The target was thioredoxin from Alphaproteobacteria.

Target sequence: MSVTVTDATFQRDVLASQKPVLVDFFTEWCAPCKPLAVSLDELSGEIGDKITIVKVNAEASPNATNKYGVRGFPTMLIFKGGEVAASRSGAMPKNKIREWIEQSI

Starting nanobody, numbered sequentially along the chain: QVKLQESGGGLVQPGESLTLSCAVSVRISSFYIMGWYRQAPGKQREMVASISKSGSTEYLDSVKGRFTVSRDNTKNTVKLQMNSLKPEDTAIYYCNAPRSGPNTVFAYWGQGTQVTVSS

Predicted structure:
Amino acid sequence: MSVTVTDATFQRDVLASQKPVLVDFFTEWCAPCKPLAVSLDELSGEIGDKITIVKVNAEASPNATNKYGVRGFPTMLIFKGGEVAASRSGAMPKNKIREWIEQSI
Amino acid sequence: QVKLQESGGGLVQPGESLTLSCAVSVRISSFYIMGWYRQAPGKQREMVASISKSGSTEYLDSVKGRFTVSRDNTKNTVKLQMNSLKPEDTAIYYCNAPRSGPNTVFAYWGQGTQVTVSS
């Protein structure tokens, strides 16, 4: 179950987190974002002890989106210790997401 | 390169009207949806109005009946008619258009135009 993070909560929920955080940047009009979000919700229940999975609505939260140069959607960033550790753009299957997470944390 | 340019902002009194215009550097018929967003200081950016390729519109509840979005494929523009303006409508207004790519959708935003409704 993935929490939506905003510009107001990004520091607390992403940058200050003690665990790695995967941030899914999405928009409401992004069709390929929808199946990715489903896969990430499932992964959150399966590997949530190893990584926190959150999402950011780029329409509502332009500051975080612009700060990390996100122009295409979906885009996933993995944060470790408040810094970007990995980046992936575009939708991909759930098993590929899991492999990518495991390689990045 | 897709370029969006907003115009028509300004300072007005409550109850007055403004028309915002978004000029687009490519055929707007290539976008399945275009929209107007606004951001007031200290607030999240919010969708104000959208218009699909087929002409279907959606509005933020607080602007329904006062704002009208339209598109002109011939002039390559999207407009926002804002009537009965209120101080709470004060914000920077942005035009937005998405474009599809392989497994991704890219966001194109204008730089914004300021609307200020004095209190």
């Amino acid at each position: 179950m993935s929490v939506t993070v905003t510009d107001a909560t990004f520091q607390r929920d992403v940058l200050a987190s003690q665990k790695p955080v995967l941030v899914d940047f999405f928009t409401e009009w992004c069709a390929p974002c929808k199946p990715l979000a489903v896969s990430l919700d499932e992964l959150s229940g399966e590997i949530g002890d190893k990584i926190t999975i959150v999402k950011v609505n780029a329409e509502a939260s332009p500051n975080a989106t612009n700060k990390y140069g996100v122009r295409g959607f979906p885009t996933m960033l993995i944060f470790k210790g408040g810094e970007v550790a990995a980046s992936r753009s575009g939708a991909m299957p759930k098993n590929k997401i899991r492999e990518w997470i495991e390689q990045s944390i | 390169q897709v370029k969006l340019q907003e115009s028509g902002g300004g300072l007005v009194q409550p109850g007055e009207s403004l028309t915002l215009s978004c000029a687009v550097s490519v055929r707007i018929s290539s976008f399945y949806i275009m929209g107007w967003y606004r951001q007031a200081p200290g607030k999240q950016r919010e969708m104000v109005a959208s218009i699909s390729k087929s002409g279907s519109t959606e509005y933020l509840d607080s602007v329904k009946g006062r704002f009208t979005v339209s598109r002109d494929n011939t002039k390559n523009t999207v407009k926002l008619q804002m009537n009965s303006l209120k101080p709470e409508d004060t914000a920077i207004y942005y035009c937005n258009a998405p474009r599809s790519g392989p497994n991704t959708v890219f966001a194109y935003w204008g730089q914004g135009t300021q609307v200020t409704v004095s209190s």

Every structure and outcome here is a prediction from a modeled interface, not a measurement.

## Mutant 1: Pro98Leu

Pro98, in the nanobody's CDR3, rested against target Trp29. With leucine in its place, the mutant scored far above the starting design and became the parent sequence. Leu98 only grazed target Glu28 and Trp29, so its contacts did not explain so large a gain. Removing the proline ring may have let the loop's backbone settle more comfortably.

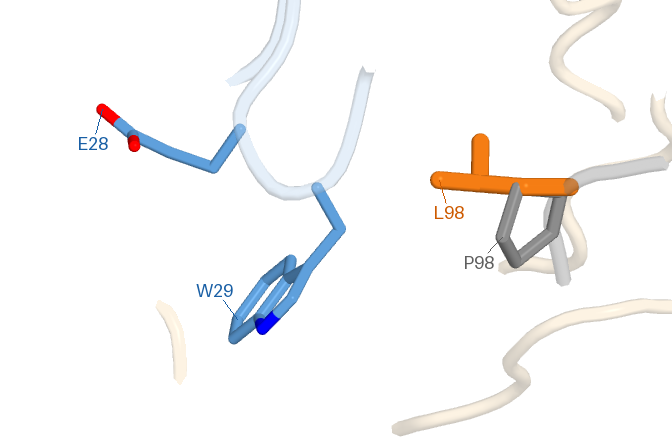
Pro98Leu beside target Glu28 and Trp29, with the old side chain in gray, the new one in orange and target residues in blue. The close-ups each come from a single predicted structure, whose polar contacts are dashed; a bond that most other predictions lack is treated as absent in the text.

## Mutant 2: Val105Ile

Further along CDR3, Val105 nestled against target Cys30 and Pro32 and made a main-chain hydrogen bond with the backbone of target Phe73. The calculation strongly disfavored the swap to isoleucine. Ile105 kept all of those contacts, and binder Thr104 even picked up target Gly72. No lost contact accounted for the drop, but the site may have had little room for an extra carbon.

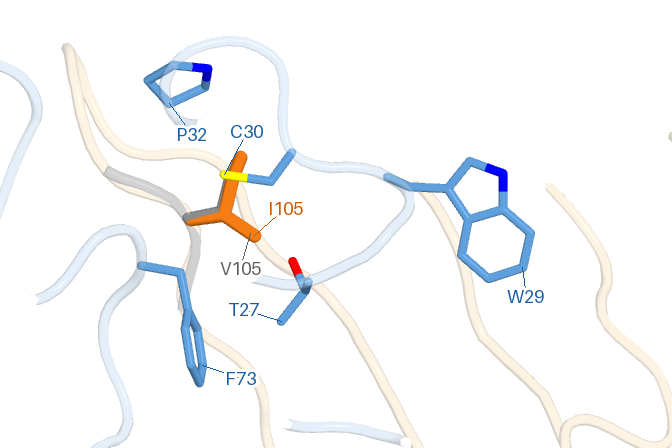
Val105Ile among target Trp29, Cys30, Pro32 and Phe73.

## Mutant 3: Tyr32His

Tyr32 in CDR1, which leaned on target Trp29, was exchanged for histidine. This mutant scored far below the parent sequence. His32 had no lasting contact with the target, and although binder Leu98 now lay against Trp29, framework Arg45 lost its hydrogen bond to the backbone of target Glu59. The smaller ring may have altered how the whole nanobody sat.

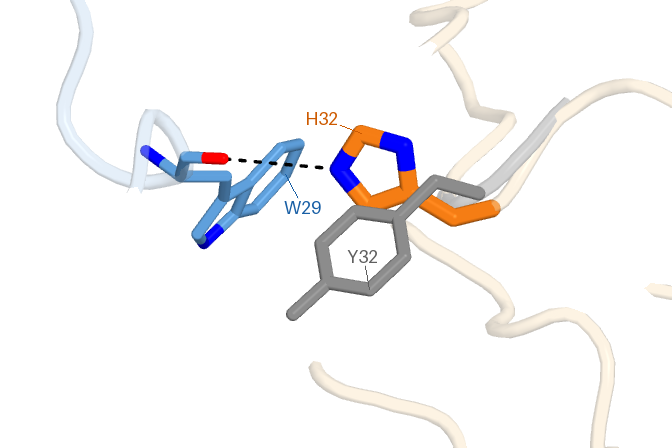
Tyr32His next to target Trp29.

## Mutant 4: Asn103Gly

Asn103 in CDR3 was hydrogen-bonded to target Ala91, backbone to backbone. Removing its side chain left the score essentially level, and the parent sequence was retained. Gly103 made the same bond, which suggested that the main chain did the useful work here.

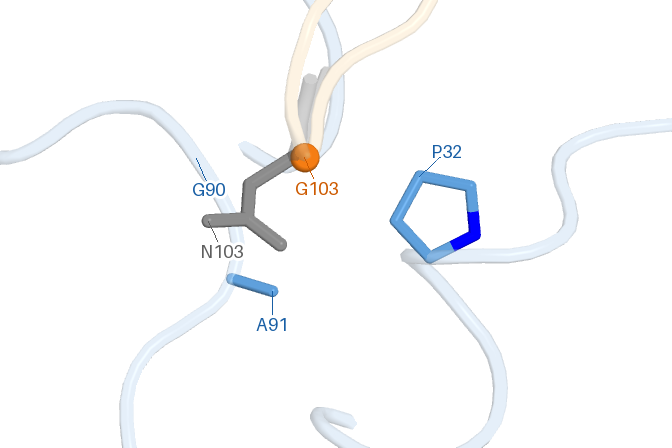
Asn103Gly with target Pro32, Gly90 and Ala91.

## Mutant 5: Phe106Val

Phe106 in CDR3 lay over target Gly72. The valine mutant scored about the same as the parent sequence and was not carried forward. Val106 merely brushed target Arg71 and Gly72, so close contact from an aromatic ring appeared to be dispensable.

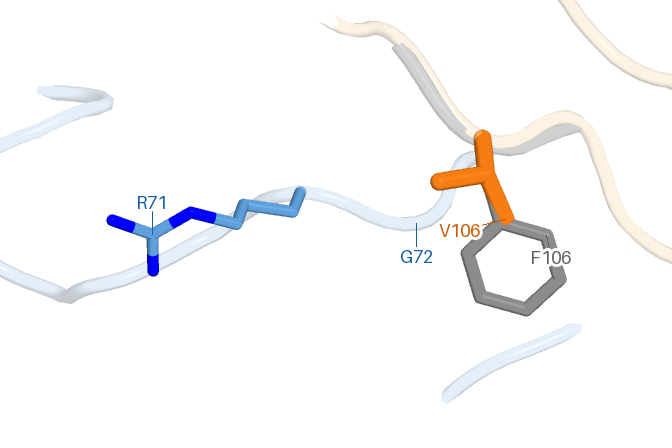
Phe106Val beside target Arg71 and Gly72.

## Mutant 6: Ser50Glu

In CDR2, the small Ser50 sat against target Trp29. Glutamate there was heavily disfavored by the calculation. Glu50 still touched Trp29 and added a hydrogen bond to it, but the surrounding contacts shifted: binder Ile33 lost the tryptophan while Leu98 closed in on it. Fitting a longer, charged group beside the indole ring probably cost more in crowding and lost hydration than the new bond returned.

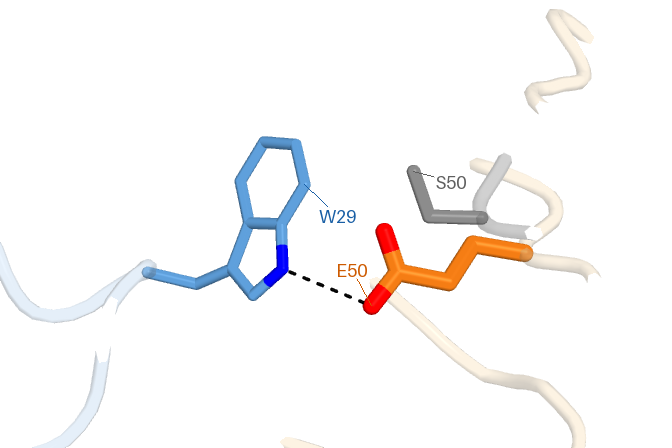
Ser50Glu alongside target Trp29.

## Mutant 7: Ile33Val

Ile33 in CDR1 also bordered target Trp29. Trimming it to valine made no appreciable difference to the score, and the parent sequence stood. Val33 still reached the tryptophan, so the extra carbon of isoleucine seemed to contribute little.

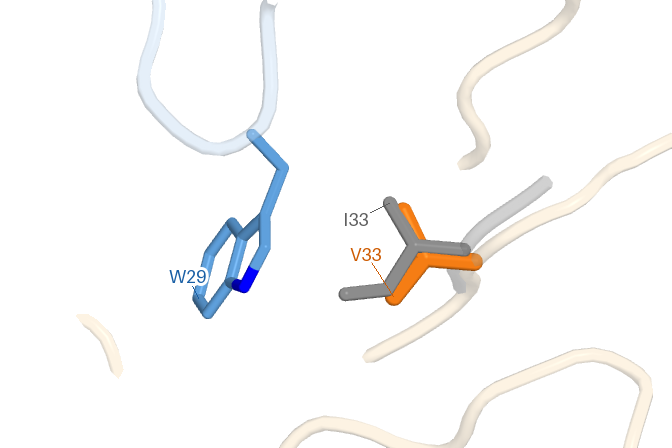
Ile33Val with target Trp29.

## Mutant 8: Val105Tyr

This swap put tyrosine in place of CDR3 Val105, which touched target Cys30 and Pro32 and was bonded to the Phe73 backbone. The mutant scored far below the parent sequence. The model could not place it on the target with any certainty, leaving no new contacts to interpret. A plausible reading was that the aromatic ring was too bulky for the space valine had filled.

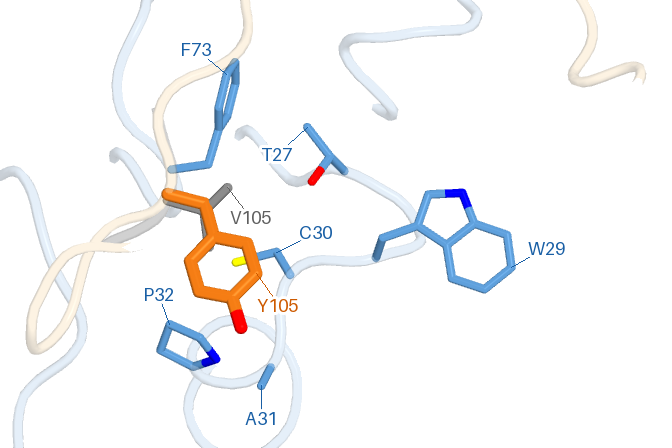
Val105Tyr with target Trp29, Cys30, Ala31, Pro32 and Phe73.

## Mutant 9: Val105Met

The same valine, seated against target Cys30 and Pro32, was changed to the flexible, unbranched methionine. The calculation disfavored this by a wide margin. Met105 preserved both contacts and the backbone bond to target Phe73, and binder Leu98 gained contact with target Trp29. As with isoleucine, the contacts offered no explanation, though a longer side chain may have fitted poorly even when it could bend.

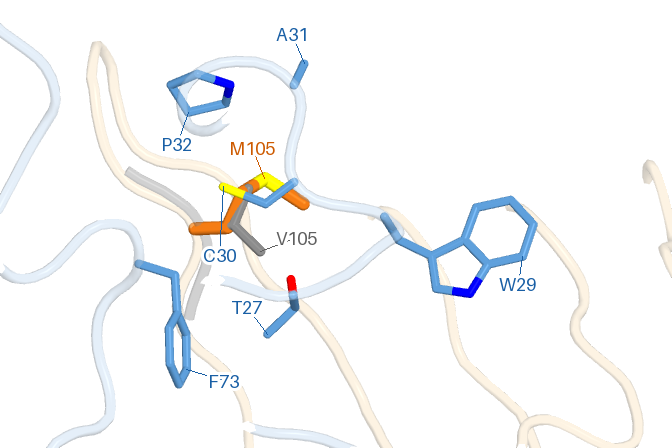
Val105Met near target Cys30, Ala31, Pro32 and Phe73.

## Mutant 10: Thr104Ile

Thr104 in CDR3 touched target Phe73. The isoleucine mutant scored above the parent sequence and replaced it, adding Thr104Ile to Pro98Leu. Ile104 kept Phe73 and extended across target Gly72, Gly90 and the strand residue Ser89. Isoleucine retains the beta branch of threonine while trading the hydroxyl for more hydrocarbon, which likely helped it cover a patch where glycines left the target's backbone accessible.

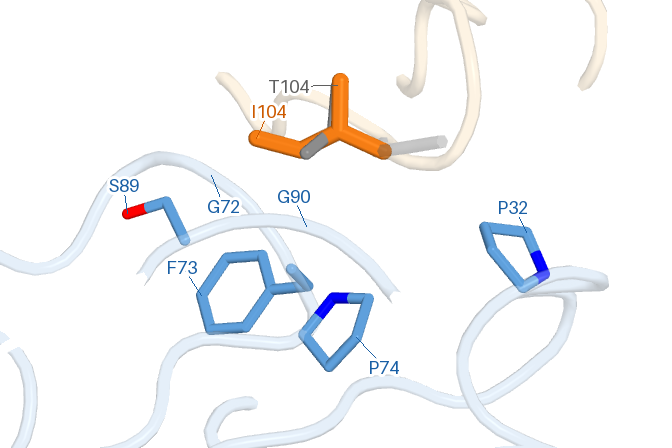
Thr104Ile among target Gly72, Phe73, Pro74, Ser89 and Gly90.

## Mutant 11: Ile33Arg

Ile33, the CDR1 neighbor of target Trp29, was replaced with arginine. The calculation favored the swap, and it joined the parent sequence. Arg33 lay against the same tryptophan and found no new partner. Its positive guanidinium group may have made a cation–π interaction with the indole, which neither isoleucine nor valine could offer, although the contact alone did not establish that geometry.

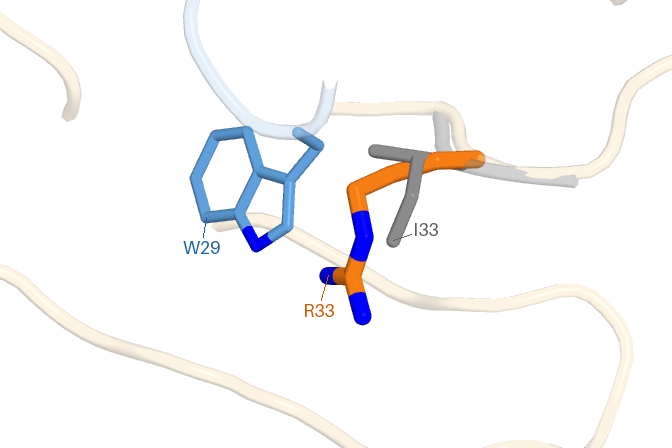
Ile33Arg beside target Trp29.

## Mutant 12: Tyr32Ser

In the updated parent sequence, CDR1 Tyr32 made a hydrogen bond to the backbone of target Trp29. Serine scored on a par with tyrosine and was not adopted. Ser32 had no stable contact with the target, so losing contact at this position was not enough to explain the earlier histidine result. That penalty may have been specific to histidine, or the swaps adopted since, including the adjacent Arg33, may have made the tyrosine less important.

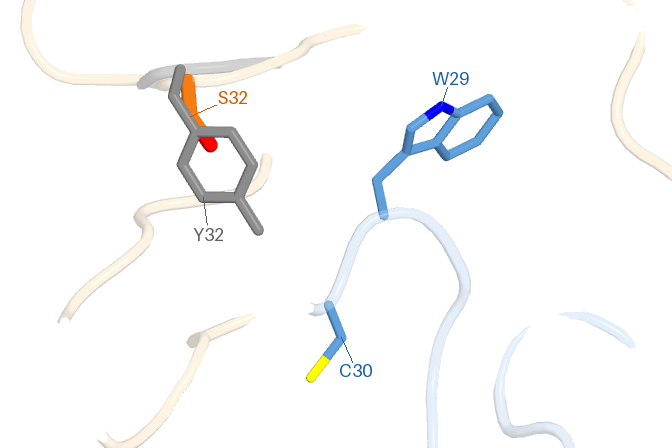
Tyr32Ser with target Trp29 and Cys30.

## Mutant 13: Phe106Gly

CDR3 Phe106, resting on target Gly72, lost its side chain altogether in this swap. The result scored far below the parent sequence. Gly106 made only glancing contact with target Arg71 and Gly72, but so had the tolerated valine. The likelier cause was that glycine loosened a stretch of loop whose flanking residues, Val105 and Ala107, both bonded to the target's backbone.

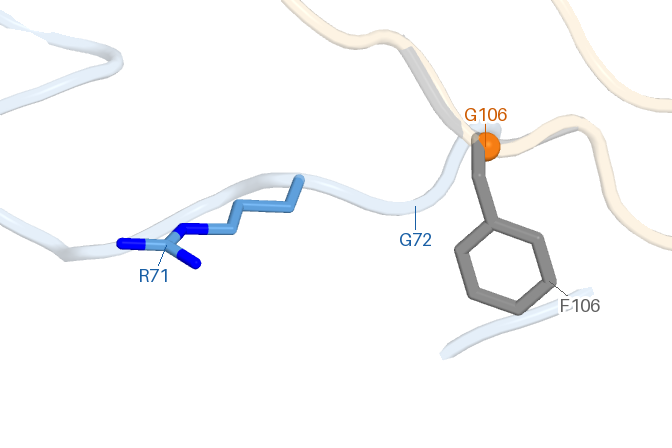
Phe106Gly next to target Arg71 and Gly72.

## Mutant 14: Ala107Arg

Ala107 in CDR3 touched target Phe73 and shared a backbone-to-backbone hydrogen bond with target Arg71. Arginine at this position was disfavored by the calculation. Arg107 gave up both interactions, instead forming hydrogen bonds to target Thr27 and the Glu28 backbone and lying against target Glu59 in a salt bridge. These polar contacts, which must compete with water, apparently did not make up for the lost main-chain pairing and close fit.

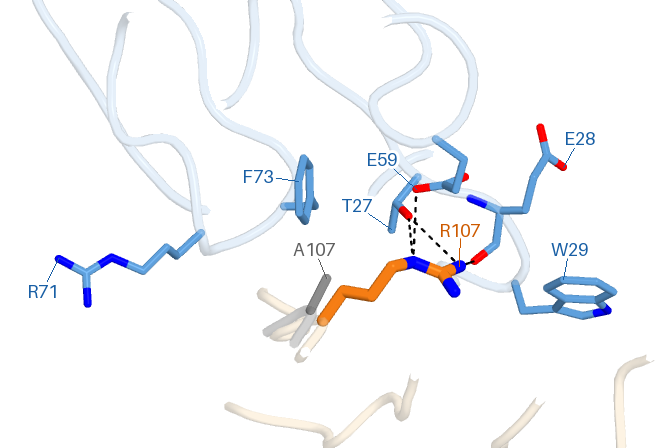
Ala107Arg with target Thr27, Glu28, Glu59, Arg71 and Phe73.

## Mutant 15: Phe106Tyr

This swap added a hydroxyl to Phe106, the CDR3 residue covering target Gly72. The calculation had no real preference between the two, so phenylalanine stayed. Tyr106 covered the same glycine, and its hydroxyl seemed to find nothing to bond with on the target.

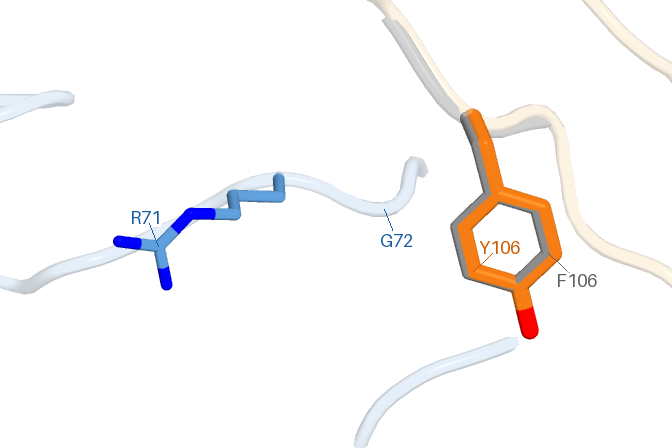
Phe106Tyr alongside target Arg71 and Gly72.

## Mutant 16: Val105Arg

Arginine was substituted for Val105, the CDR3 contact with target Cys30 and Pro32. The score fell far below that of the parent sequence. Arg105 still touched both residues and held the backbone bond to target Phe73. A charge in these nonpolar surroundings may have added to the cost, but greater size was what all the replacements for this valine had in common.

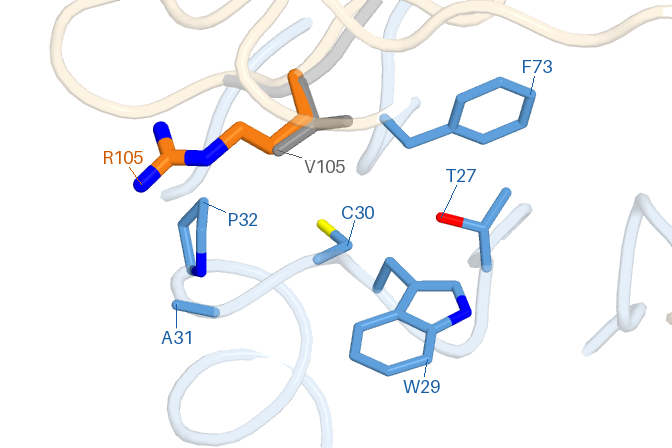
Val105Arg among target Trp29, Cys30, Pro32 and Phe73.

## Mutant 17: Asn103Met

By this stage, CDR3 Asn103 lay against target Ala91 as well as bonding to its backbone. Methionine scored about even with asparagine, leaving the parent sequence unchanged. Met103 kept both interactions. Together with the glycine result, this pointed to a position that depended on its main chain and was fairly indifferent to its side chain.

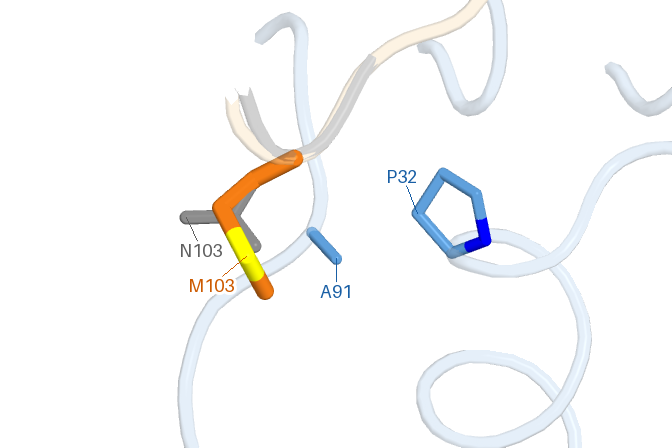
Asn103Met beside target Pro32 and Ala91.

## The final design

The best design carried Pro98Leu + Thr104Ile + Ile33Arg. It scored far above the starting nanobody, and its interface was predicted with confidence.

Final sequence: QVKLQESGGGLVQPGESLTLSCAVSVRISSFYRMGWYRQAPGKQREMVASISKSGSTEYLDSVKGRFTVSRDNTKNTVKLQMNSLKPEDTAIYYCNALRSGPNIVFAYWGQGTQVTVSS

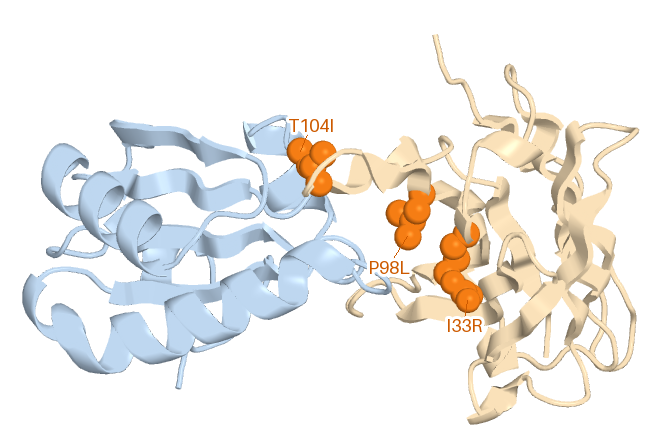
The whole final complex, with the target in pale blue, the nanobody in pale orange and the side chains from Pro98Leu + Thr104Ile + Ile33Arg as orange spheres.

## What the predictions favored

The modeled interface was organized around CDR3, where binder residues 103, 105 and 107 paired their backbones with target Ala91, Phe73 and Arg71, respectively. Within that stretch, the predictions favored a compact valine at 105 against target Cys30 and Pro32, alanine over arginine at 107, and the more hydrophobic isoleucine over threonine at 104. Position 106 accepted phenylalanine, tyrosine or valine, and 103 accepted asparagine, glycine or methionine. Leucine in place of proline at 98 gave the largest gain, possibly through the shape of the loop.

Target Trp29 formed a second focus, surrounded by binder Tyr32, Arg33, Met47, Ser50 and Glu58. Here the calculation preferred arginine at 33 and the small, neutral serine at 50. Framework Tyr37, Gln44, Arg45 and Trp109 met the target patch of Glu59, Ala60 and Pro62, but they were never varied, so their preferences remained unknown.

The predictions argued against a larger side chain at 105, glycine at 106, arginine at 107, glutamate at 50 and, in the background tested, histidine at 32. New hydrogen bonds or salt bridges did not pay when they displaced existing contacts. The favored binder kept its backbone pairing intact, added nonpolar bulk where there appeared to be room, and set a positive side chain beside the target's tryptophan.